User: A tryptophan lies in the binding site of this target, a Cro/Cl family transcriptional regulator from Burkholderiales.

Target: MLYKKNLYRIDASACPSGNVMNDSIDRAVKHFGSMSAMARHLGLSSYTVIQQWKIAGRVPAEHCPNIERLCGGVVRCEDLNDRVDWAFVRASAQVTS

Starting minibinder: QAQWEKELKAIVDRLIIELLRELLKADNLKEALREAEGKDDPAVIAKMKKVGEYEKMLMKKISVLEKIRIKLEKAIEERKKLNQ

Predicted starting complex, target first:
């Protein structure tokens, strides 16, 4: 039934993402031009911090909003870190609880 | 015992969420300041610097809590393995 050439199944590989976040990190690196440039804009001590993020498959939550803003929305917090419910965080930013 | 670790992790998770809320509020304020006035106004520049310092403080606190969260997750996982 599926007319796609199995590309659809590759794309549907799991709700919890692994390689999808590495792709998002790579997109952010391309936006800045290099890992070194990205590290400088984020105030990181070295580009190797970004390499550690790629190995982990996730950007630490505290860096995600800054990356999203500096990339102009090319990558979103949800694309960089899947352990935080960003929809809840965004909605709750306007409500004390 | 194991209940302690789960309860403490829940507290740490909530603190991280609350600090992320504050970080997003600070980020929104920075954007509003950039849109509203020219960056040459000394009052706007001073306020943006203060917000930036606050963001750095929030990021540091979140980073510390993330390290604690990781330790708690490992402790909970280790206890599960011992109980199987």
């Amino acid at each position: 039934m599926l007319y796609k050439k199995n590309l659809y199944r590759i794309d549907a590989s799991a709700c919890p993402s692994g390689n999808v976040m590495n792709d998002s990190i790579d997109r952010a690196v391309k936006h800045f031009g290099s890992m070194s440039a990205m590290a400088r804009h984020l105030g990181l001590s070295s580009y190797t911090v970004i390499q550690q993020w790629k190995i982990a498959g996730r950007v630490p939550a505290e860096h995600c909003p800054n990356i999203e803003r500096l990339c102009g929305g090319v990558v979103r917090c949800e694309d960089l870190n899947d352990r935080v419910d960003w929809a809840f965080v965004r909605a709750s930013a306007q409500v004390t609880s | 015992q194991a209940q302690w670790e789960k309860e403490l992790k829940a507290i740490v998770d909530r603190l991280i969420i609350e600090l992320l809320r504050e970080l997003l509020k600070a980020d929104n304020l920075k954007e509003a300041l950039r849109e509203a006035e020219g960056k040459d106004d000394p009052a706007v520049i001073a306020k943006m610097k203060k917000v930036g310092e606050y963001e750095k403080m929030l990021m540091k606190k979140i980073s510390v809590l993330e390290k604690i969260r990781i330790k708690l997750e490992k402790a909970i996982e280790e206890r599960k393995k011992l109980n199987q």

How do they meet?

Model: Two binder helices cover a nonpolar target patch formed by Trp86, Val89 and Pro65, bordered by the target's Glu62, Arg69 and Arg83. All structures and binding effects here are a model's predictions, not measurements.

User: Edits are always in the binder, and their contact partners in the target. What does p.Leu20Trp + p.Leu24Trp + p.Arg69Trp do?

Model: Leu20 touches Ala61, Val84, Trp86 and Val89; Leu24 touches Pro65, Val89 and Arg90; binder Arg69 lies near Arg83. The mutant ranks far worse than the start and has no reliable placement. The tryptophans may be too bulky together.

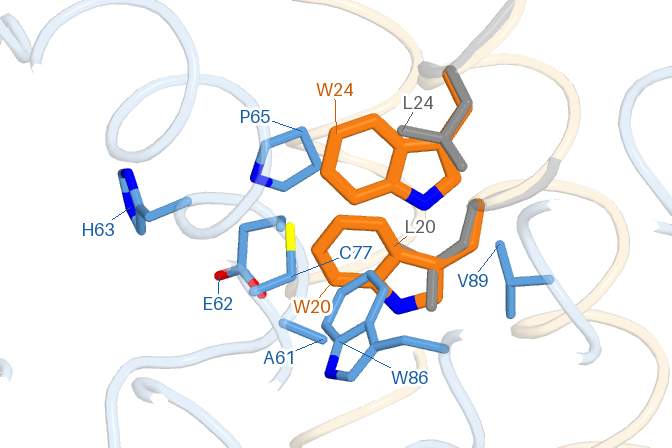
p.Leu20Trp + p.Leu24Trp overlaid on the earlier pose, with old side chains gray, new ones orange, and target residues, including Pro65 and Trp86, blue. Only one of the repeated predictions is pictured each time, with dashes for its possible hydrogen bonds; the text counts only contacts that most of the models share.

User: And p.Leu24Met + p.Asp27Asn?

Model: Leu24 sits on the patch, and Asp27 forms a salt bridge with target Arg69. Predicted affinity rises, making this the current lead. Met24 also reaches Trp86 and Ala93, Asn27 meets Pro65 and Arg69, and the first helix picks up target Leu7 and Tyr8. Flexible methionine may fit more closely, though either edit could be responsible.

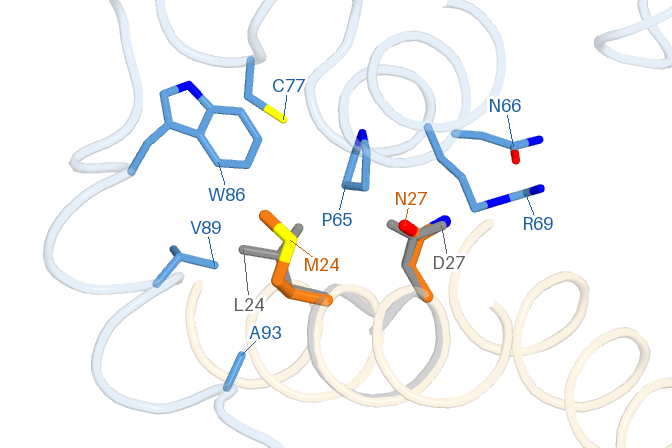
p.Leu24Met + p.Asp27Asn near target Pro65, Arg69 and Trp86, with the old binder overlaid on the new pose.

User: What about p.Ile17Arg + p.Met24Ile?

Model: Ile17 touches Leu7 and Phe88, while Met24 spans the patch. The ranking is about level, so the current lead stays. Arg17 meets Phe88 and Val89, and Ile24 keeps only Pro65. New second-helix contacts with Pro60, Ala61 and the Arg83 backbone may offset the losses.

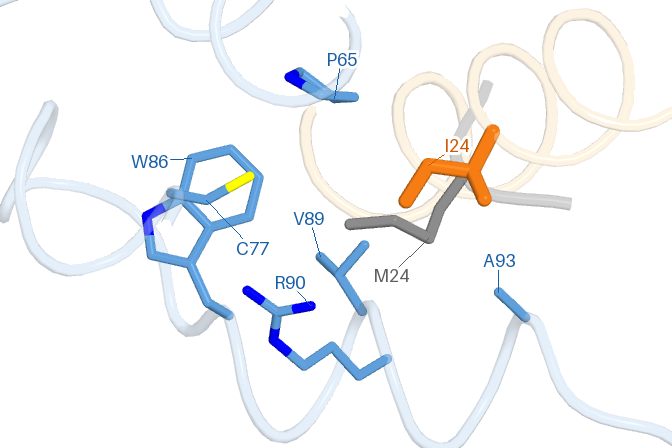
p.Met24Ile among target Pro65, Trp86 and Val89.

User: How does p.Lys25Arg + p.Asn27Val + p.Ile70Asp fare?

Model: Lys25 rests on Ala93, Asn27 on Pro65 and Arg69, and Ile70 has no regular partner. This mutant ranks better and becomes the current lead. Val27 adds Asn66 and Asp70 forms a salt bridge with Arg83, while Arg25 holds no contact here and the Leu7 and Tyr8 contacts disappear. Both nonpolar packing and charge pairing could contribute.

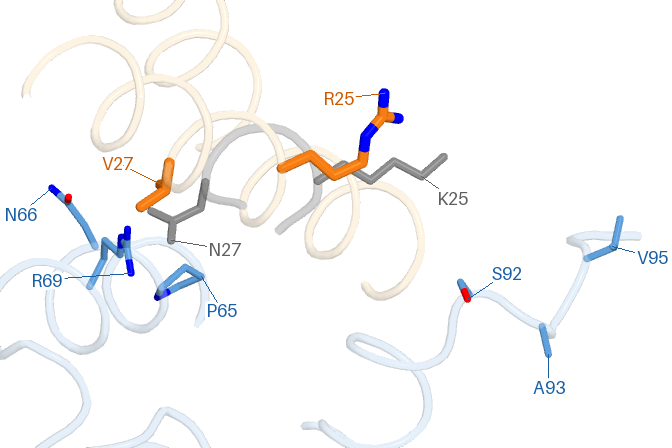
p.Lys25Arg + p.Asn27Val near target Pro65, Asn66 and Ala93.

User: What happens with p.Leu20Ala?

Model: Leu20 lies against Ala61, Val84, Trp86 and Val89. Predicted affinity rises, and the edit joins the current lead. Ala20 keeps Trp86 and Val89, binder Ile62 and Glu66 gain Ala61, and binder Arg21 gains Ala93. A smaller side chain probably lets both helices settle closer.

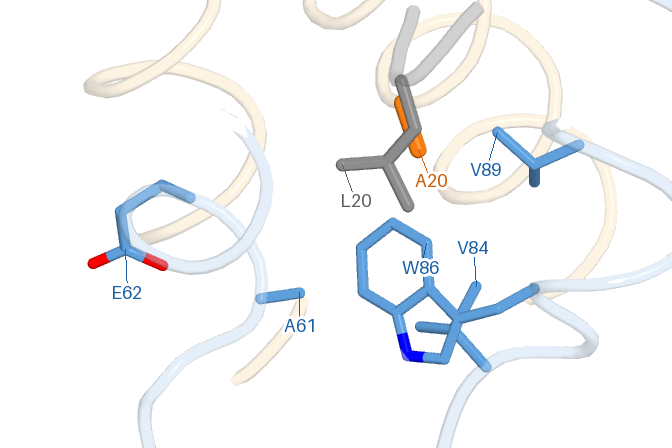
p.Leu20Ala facing target Ala61, Trp86 and Val89.

User: And p.Asn28Asp + p.Ser63Ala + p.Glu66Arg?

Model: Asn28 hydrogen-bonds to target Arg69, Ser63 grazes Glu62, and Glu66 touches Pro60 and bonds to the Ala61 backbone. The mutant ranks lower. It docks differently, with Asp28 by Pro60, Ala61 and Glu62, Arg66 by Ala91 and Ser92, and Ala63 free. The original hydrogen bonds may help set the orientation.

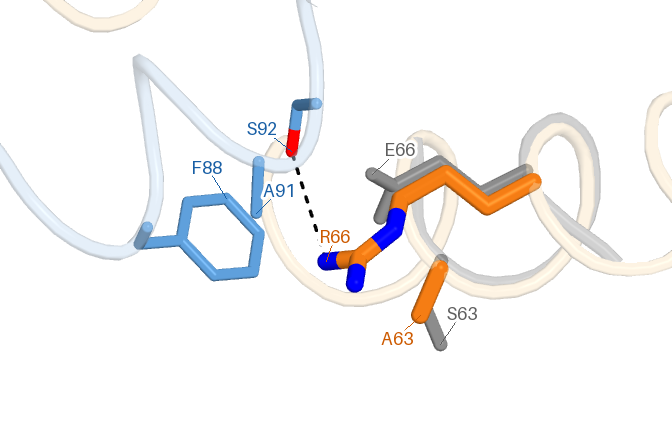
p.Ser63Ala + p.Glu66Arg with target Phe88, Ala91 and Ser92, the old binder overlaid on the new pose.

User: What of p.Met24Asp + p.Asn28Asp + p.Glu66Tyr?

Model: Met24 covers Trp86, Val89, Arg90 and Ala93, while Asn28 and Glu66 make those same hydrogen bonds. Predicted affinity falls sharply. No dependable pose emerges, so the cost of putting charge on the nonpolar patch is only a possible explanation.

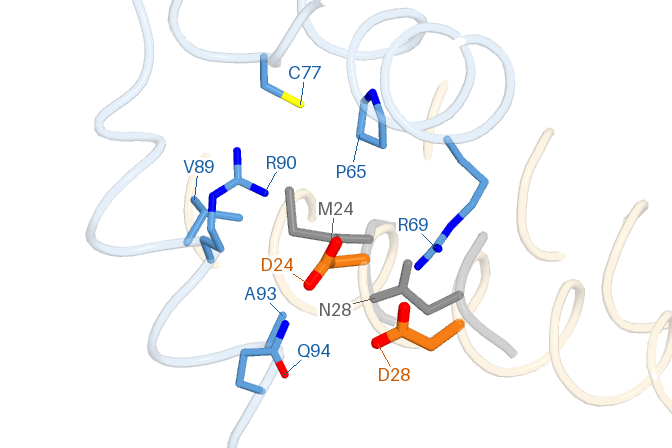
p.Met24Asp + p.Asn28Asp overlaid on the earlier pose near target Arg69, Val89 and Arg90.

User: And p.Met24Asp + p.Asn28Gln + p.Glu31Gln?

Model: Met24 lies on the patch, and Asn28 and Glu31 both meet target Arg69. This one ranks worse. Asp24 retains only Val89 and Gln28 loses the hydrogen bond, though Gln31 keeps its contact. Short, charged aspartate is probably a poor substitute for methionine here.

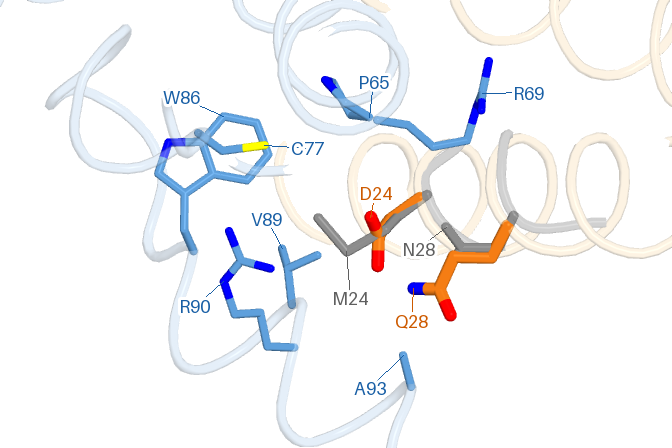
p.Met24Asp + p.Asn28Gln beside target Arg69, Trp86 and Val89.

User: What does p.Arg25Trp + p.Glu73Gln do?

Model: In the current lead, Arg25 touches Ala93 and bonds to the Ser92 backbone, and Glu73 pairs with Arg83. Predicted affinity falls. Neither replacement keeps a partner, so losing the hydrogen bond, the salt bridge or both may explain it.

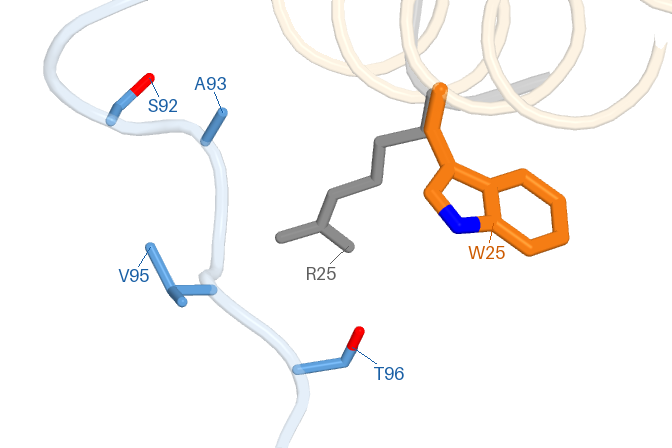
p.Arg25Trp near target Ser92 and Ala93.

User: How about p.Val27Ser?

Model: Val27 nestles against target Pro65, Asn66 and Arg69. The mutant ranks lower. Ser27 hydrogen-bonds to that arginine, but the packing goes, as does binder Glu55's bond to Asn66. Nonpolar contact seems worth more here than a new polar bond.

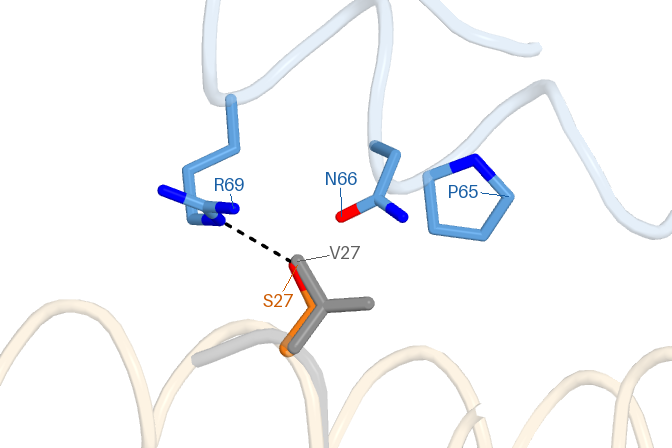
p.Val27Ser against target Pro65, Asn66 and Arg69.

User: And p.Leu23Ala?

Model: Leu23 leans on Glu62 and Pro65. Predicted affinity falls. Ala23 holds neither, presumably because a methyl group is too short to bridge the gap.

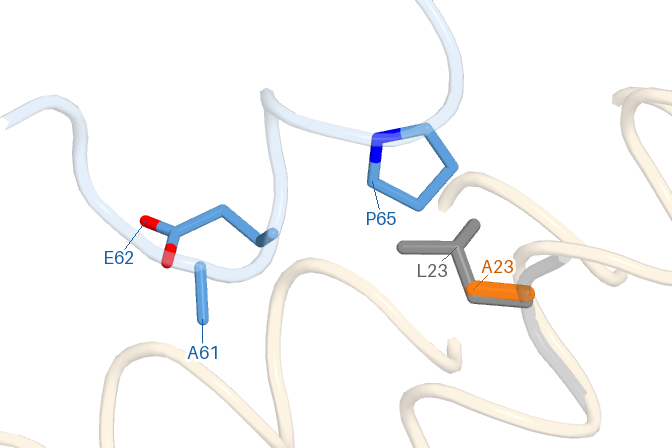
p.Leu23Ala opposite target Glu62 and Pro65.

User: What about p.Ile16Pro + p.Glu66Leu + p.Arg69Lys?

Model: Ile16 brushes Val84, Glu66 bonds to the Ala61 backbone, and binder Arg69 lies against Arg83. The mutant ranks far worse. Pro16 and Lys69 lack partners, Leu66 only skims Ala61 and Glu62, and binder Ala20 loses Trp86. Proline may distort the helix, and leucine's side chain cannot hydrogen-bond.

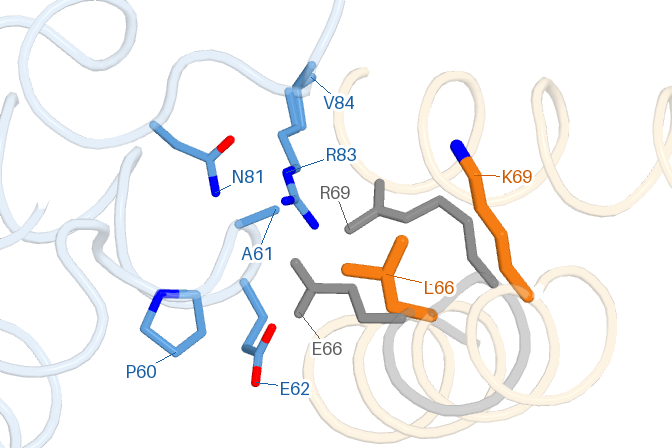
p.Glu66Leu + p.Arg69Lys near target Pro60, Ala61 and Arg83.

User: How does p.Ala20Tyr + p.Arg21Phe + p.Val27Phe fare?

Model: Ala20 faces Trp86 and Val89, Arg21 touches Ser92 and Ala93, and Val27 meets Pro65, Asn66 and Arg69. Predicted affinity falls steeply, and the binder's placement is uncertain. The aromatic rings plausibly crowd a close-fitting surface.

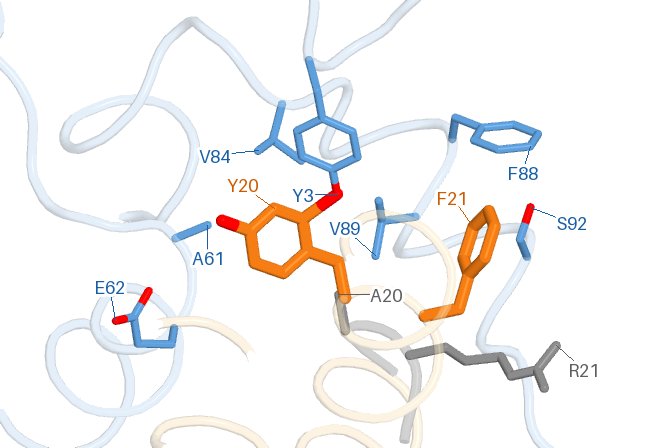
p.Ala20Tyr + p.Arg21Phe overlaid on the earlier pose near target Val84, Val89 and Ser92.

User: And p.Leu23Arg + p.Met24Leu?

Model: Leu23 covers Glu62 and Pro65, and Met24 the surface around Trp86. This ranks far lower. The binder shifts, neither new residue keeps a contact, and binder Ala20 and Val27 lose some packing. Leu24 does engage the target in the starting design, which casts suspicion on arginine without isolating it.

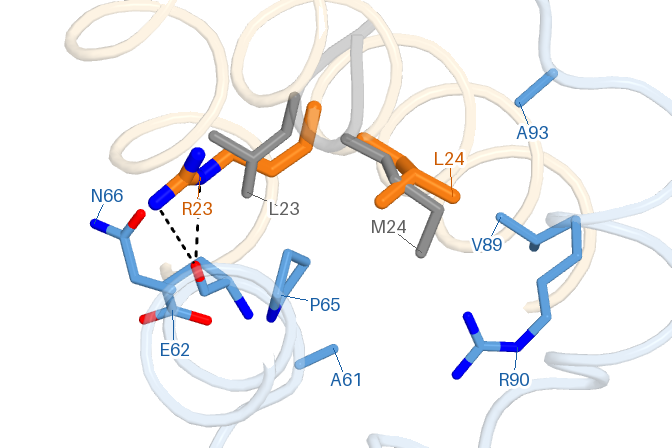
p.Leu23Arg + p.Met24Leu with target Glu62, Pro65 and Val89.

User: What does p.Leu23Phe do?

Model: Leu23's partners are again Glu62 and Pro65. Predicted affinity falls a long way. Phe23 keeps both, but binder Val27 and Glu55 lose Asn66. The ring may wedge its neighbours away, although the contacts hardly explain so large a drop.

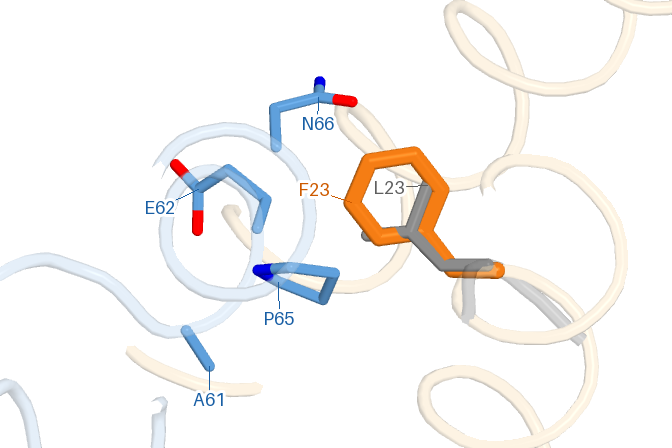
p.Leu23Phe beside target Glu62, Pro65 and Asn66.

User: And p.Arg25Gln + p.Ile62Leu?

Model: Arg25 engages Ser92 and Ala93, and Ile62 touches Ala61 and Glu62. The ranking is essentially unchanged, and the current lead stands. Gln25 keeps Ala93, Leu62 keeps both partners, and binder Ile17 gains Val89. The Ser92 hydrogen bond appears dispensable in this combination.

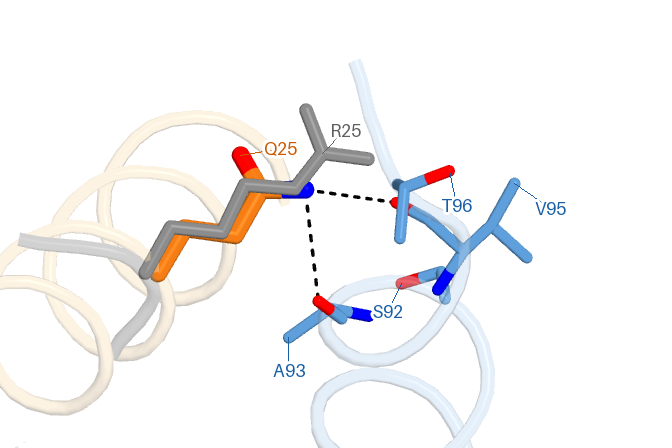
p.Arg25Gln near target Ser92 and Ala93.

User: What of p.Glu31Ile + p.Glu66Arg + p.Arg69His?

Model: Glu31 touches target Arg69, Glu66 bonds to Ala61 near the like-charged Glu62, and binder Arg69 meets Arg83. The mutant ranks worse. Ile31 keeps its contact and Arg66 gains a salt bridge to Glu62, but the Ala61 bond goes, His69 scarcely reaches Arg83, and the first helix loses contacts with Trp86 and Ala93. Those losses apparently outweigh the improved charge pairing.

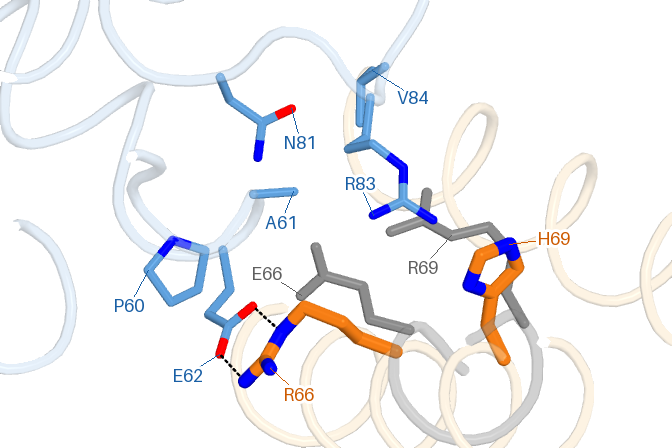
p.Glu66Arg + p.Arg69His beside target Ala61, Glu62 and Arg83.

User: How about p.Ala20Glu + p.Arg25Leu + p.Met59Lys?

Model: Ala20 sits on Trp86 and Val89, Arg25 by Ser92 and Ala93, and Met59 on Glu62 and His63. Predicted affinity falls heavily, with no trustworthy pose to inspect. Burying glutamate against the nonpolar patch is one plausible cause.

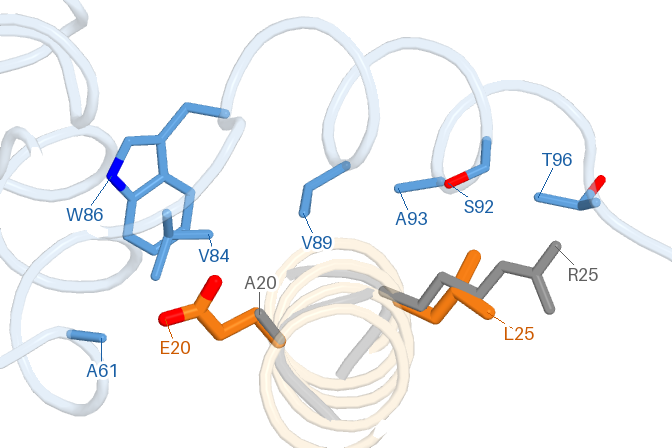
p.Ala20Glu + p.Arg25Leu overlaid on the earlier pose near target Trp86, Val89 and Ser92.

User: And p.Lys30Phe + p.Ile62Ala?

Model: Lys30 grazes Asn66, while Ile62 rests on Ala61 and Glu62. It ranks lower. Phe30 finds no partner and Ala62 only brushes Glu62. Target Arg69 gains a salt bridge with binder Glu31 but loses its bond to Asn28. Reduced packing at binder position 62 may be the main cost.

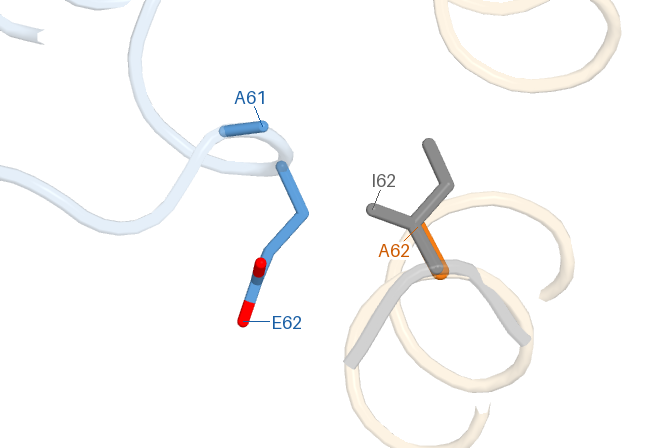
p.Ile62Ala opposite target Ala61 and Glu62.

User: Which design is best overall?

Model: The one carrying p.Leu20Ala + p.Leu24Met + p.Lys25Arg + p.Asp27Val + p.Ile70Asp. It ranks far better than the start, and its interface is predicted with confidence.

Its sequence: QAQWEKELKAIVDRLIIELARELMRAVNLKEALREAEGKDDPAVIAKMKKVGEYEKMLMKKISVLEKIRDKLEKAIEERKKLNQ

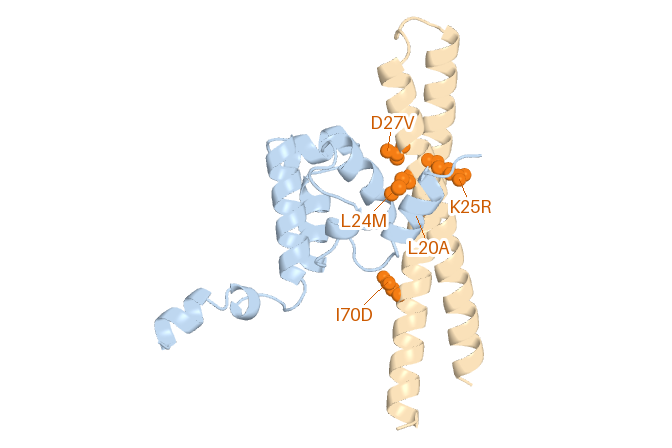
The whole final complex, with the target pale blue, the binder pale orange, and side chains that differ from the start as orange spheres.

User: What does this target want from a binder?

Model: The predictions favor a carefully sized nonpolar face over target Pro65, Trp86 and Val89. Single edits give the clearest evidence: small alanine at binder position 20, leucine rather than alanine or phenylalanine at 23, and valine over serine at 27. Methionine suits 24, though that rests on combined edits, and isoleucine is tolerated in one of them.

Around this core, the favored design has a sizeable aliphatic residue at binder position 62, Glu66 bonding to the target's Ala61 backbone, Asn28 bonding to target Arg69, and acidic residues at 70 and 73 facing target Arg83. The predictions argue against aromatic bulk or charge in the core, proline within the helix, and new polar bonds that come at the expense of close packing.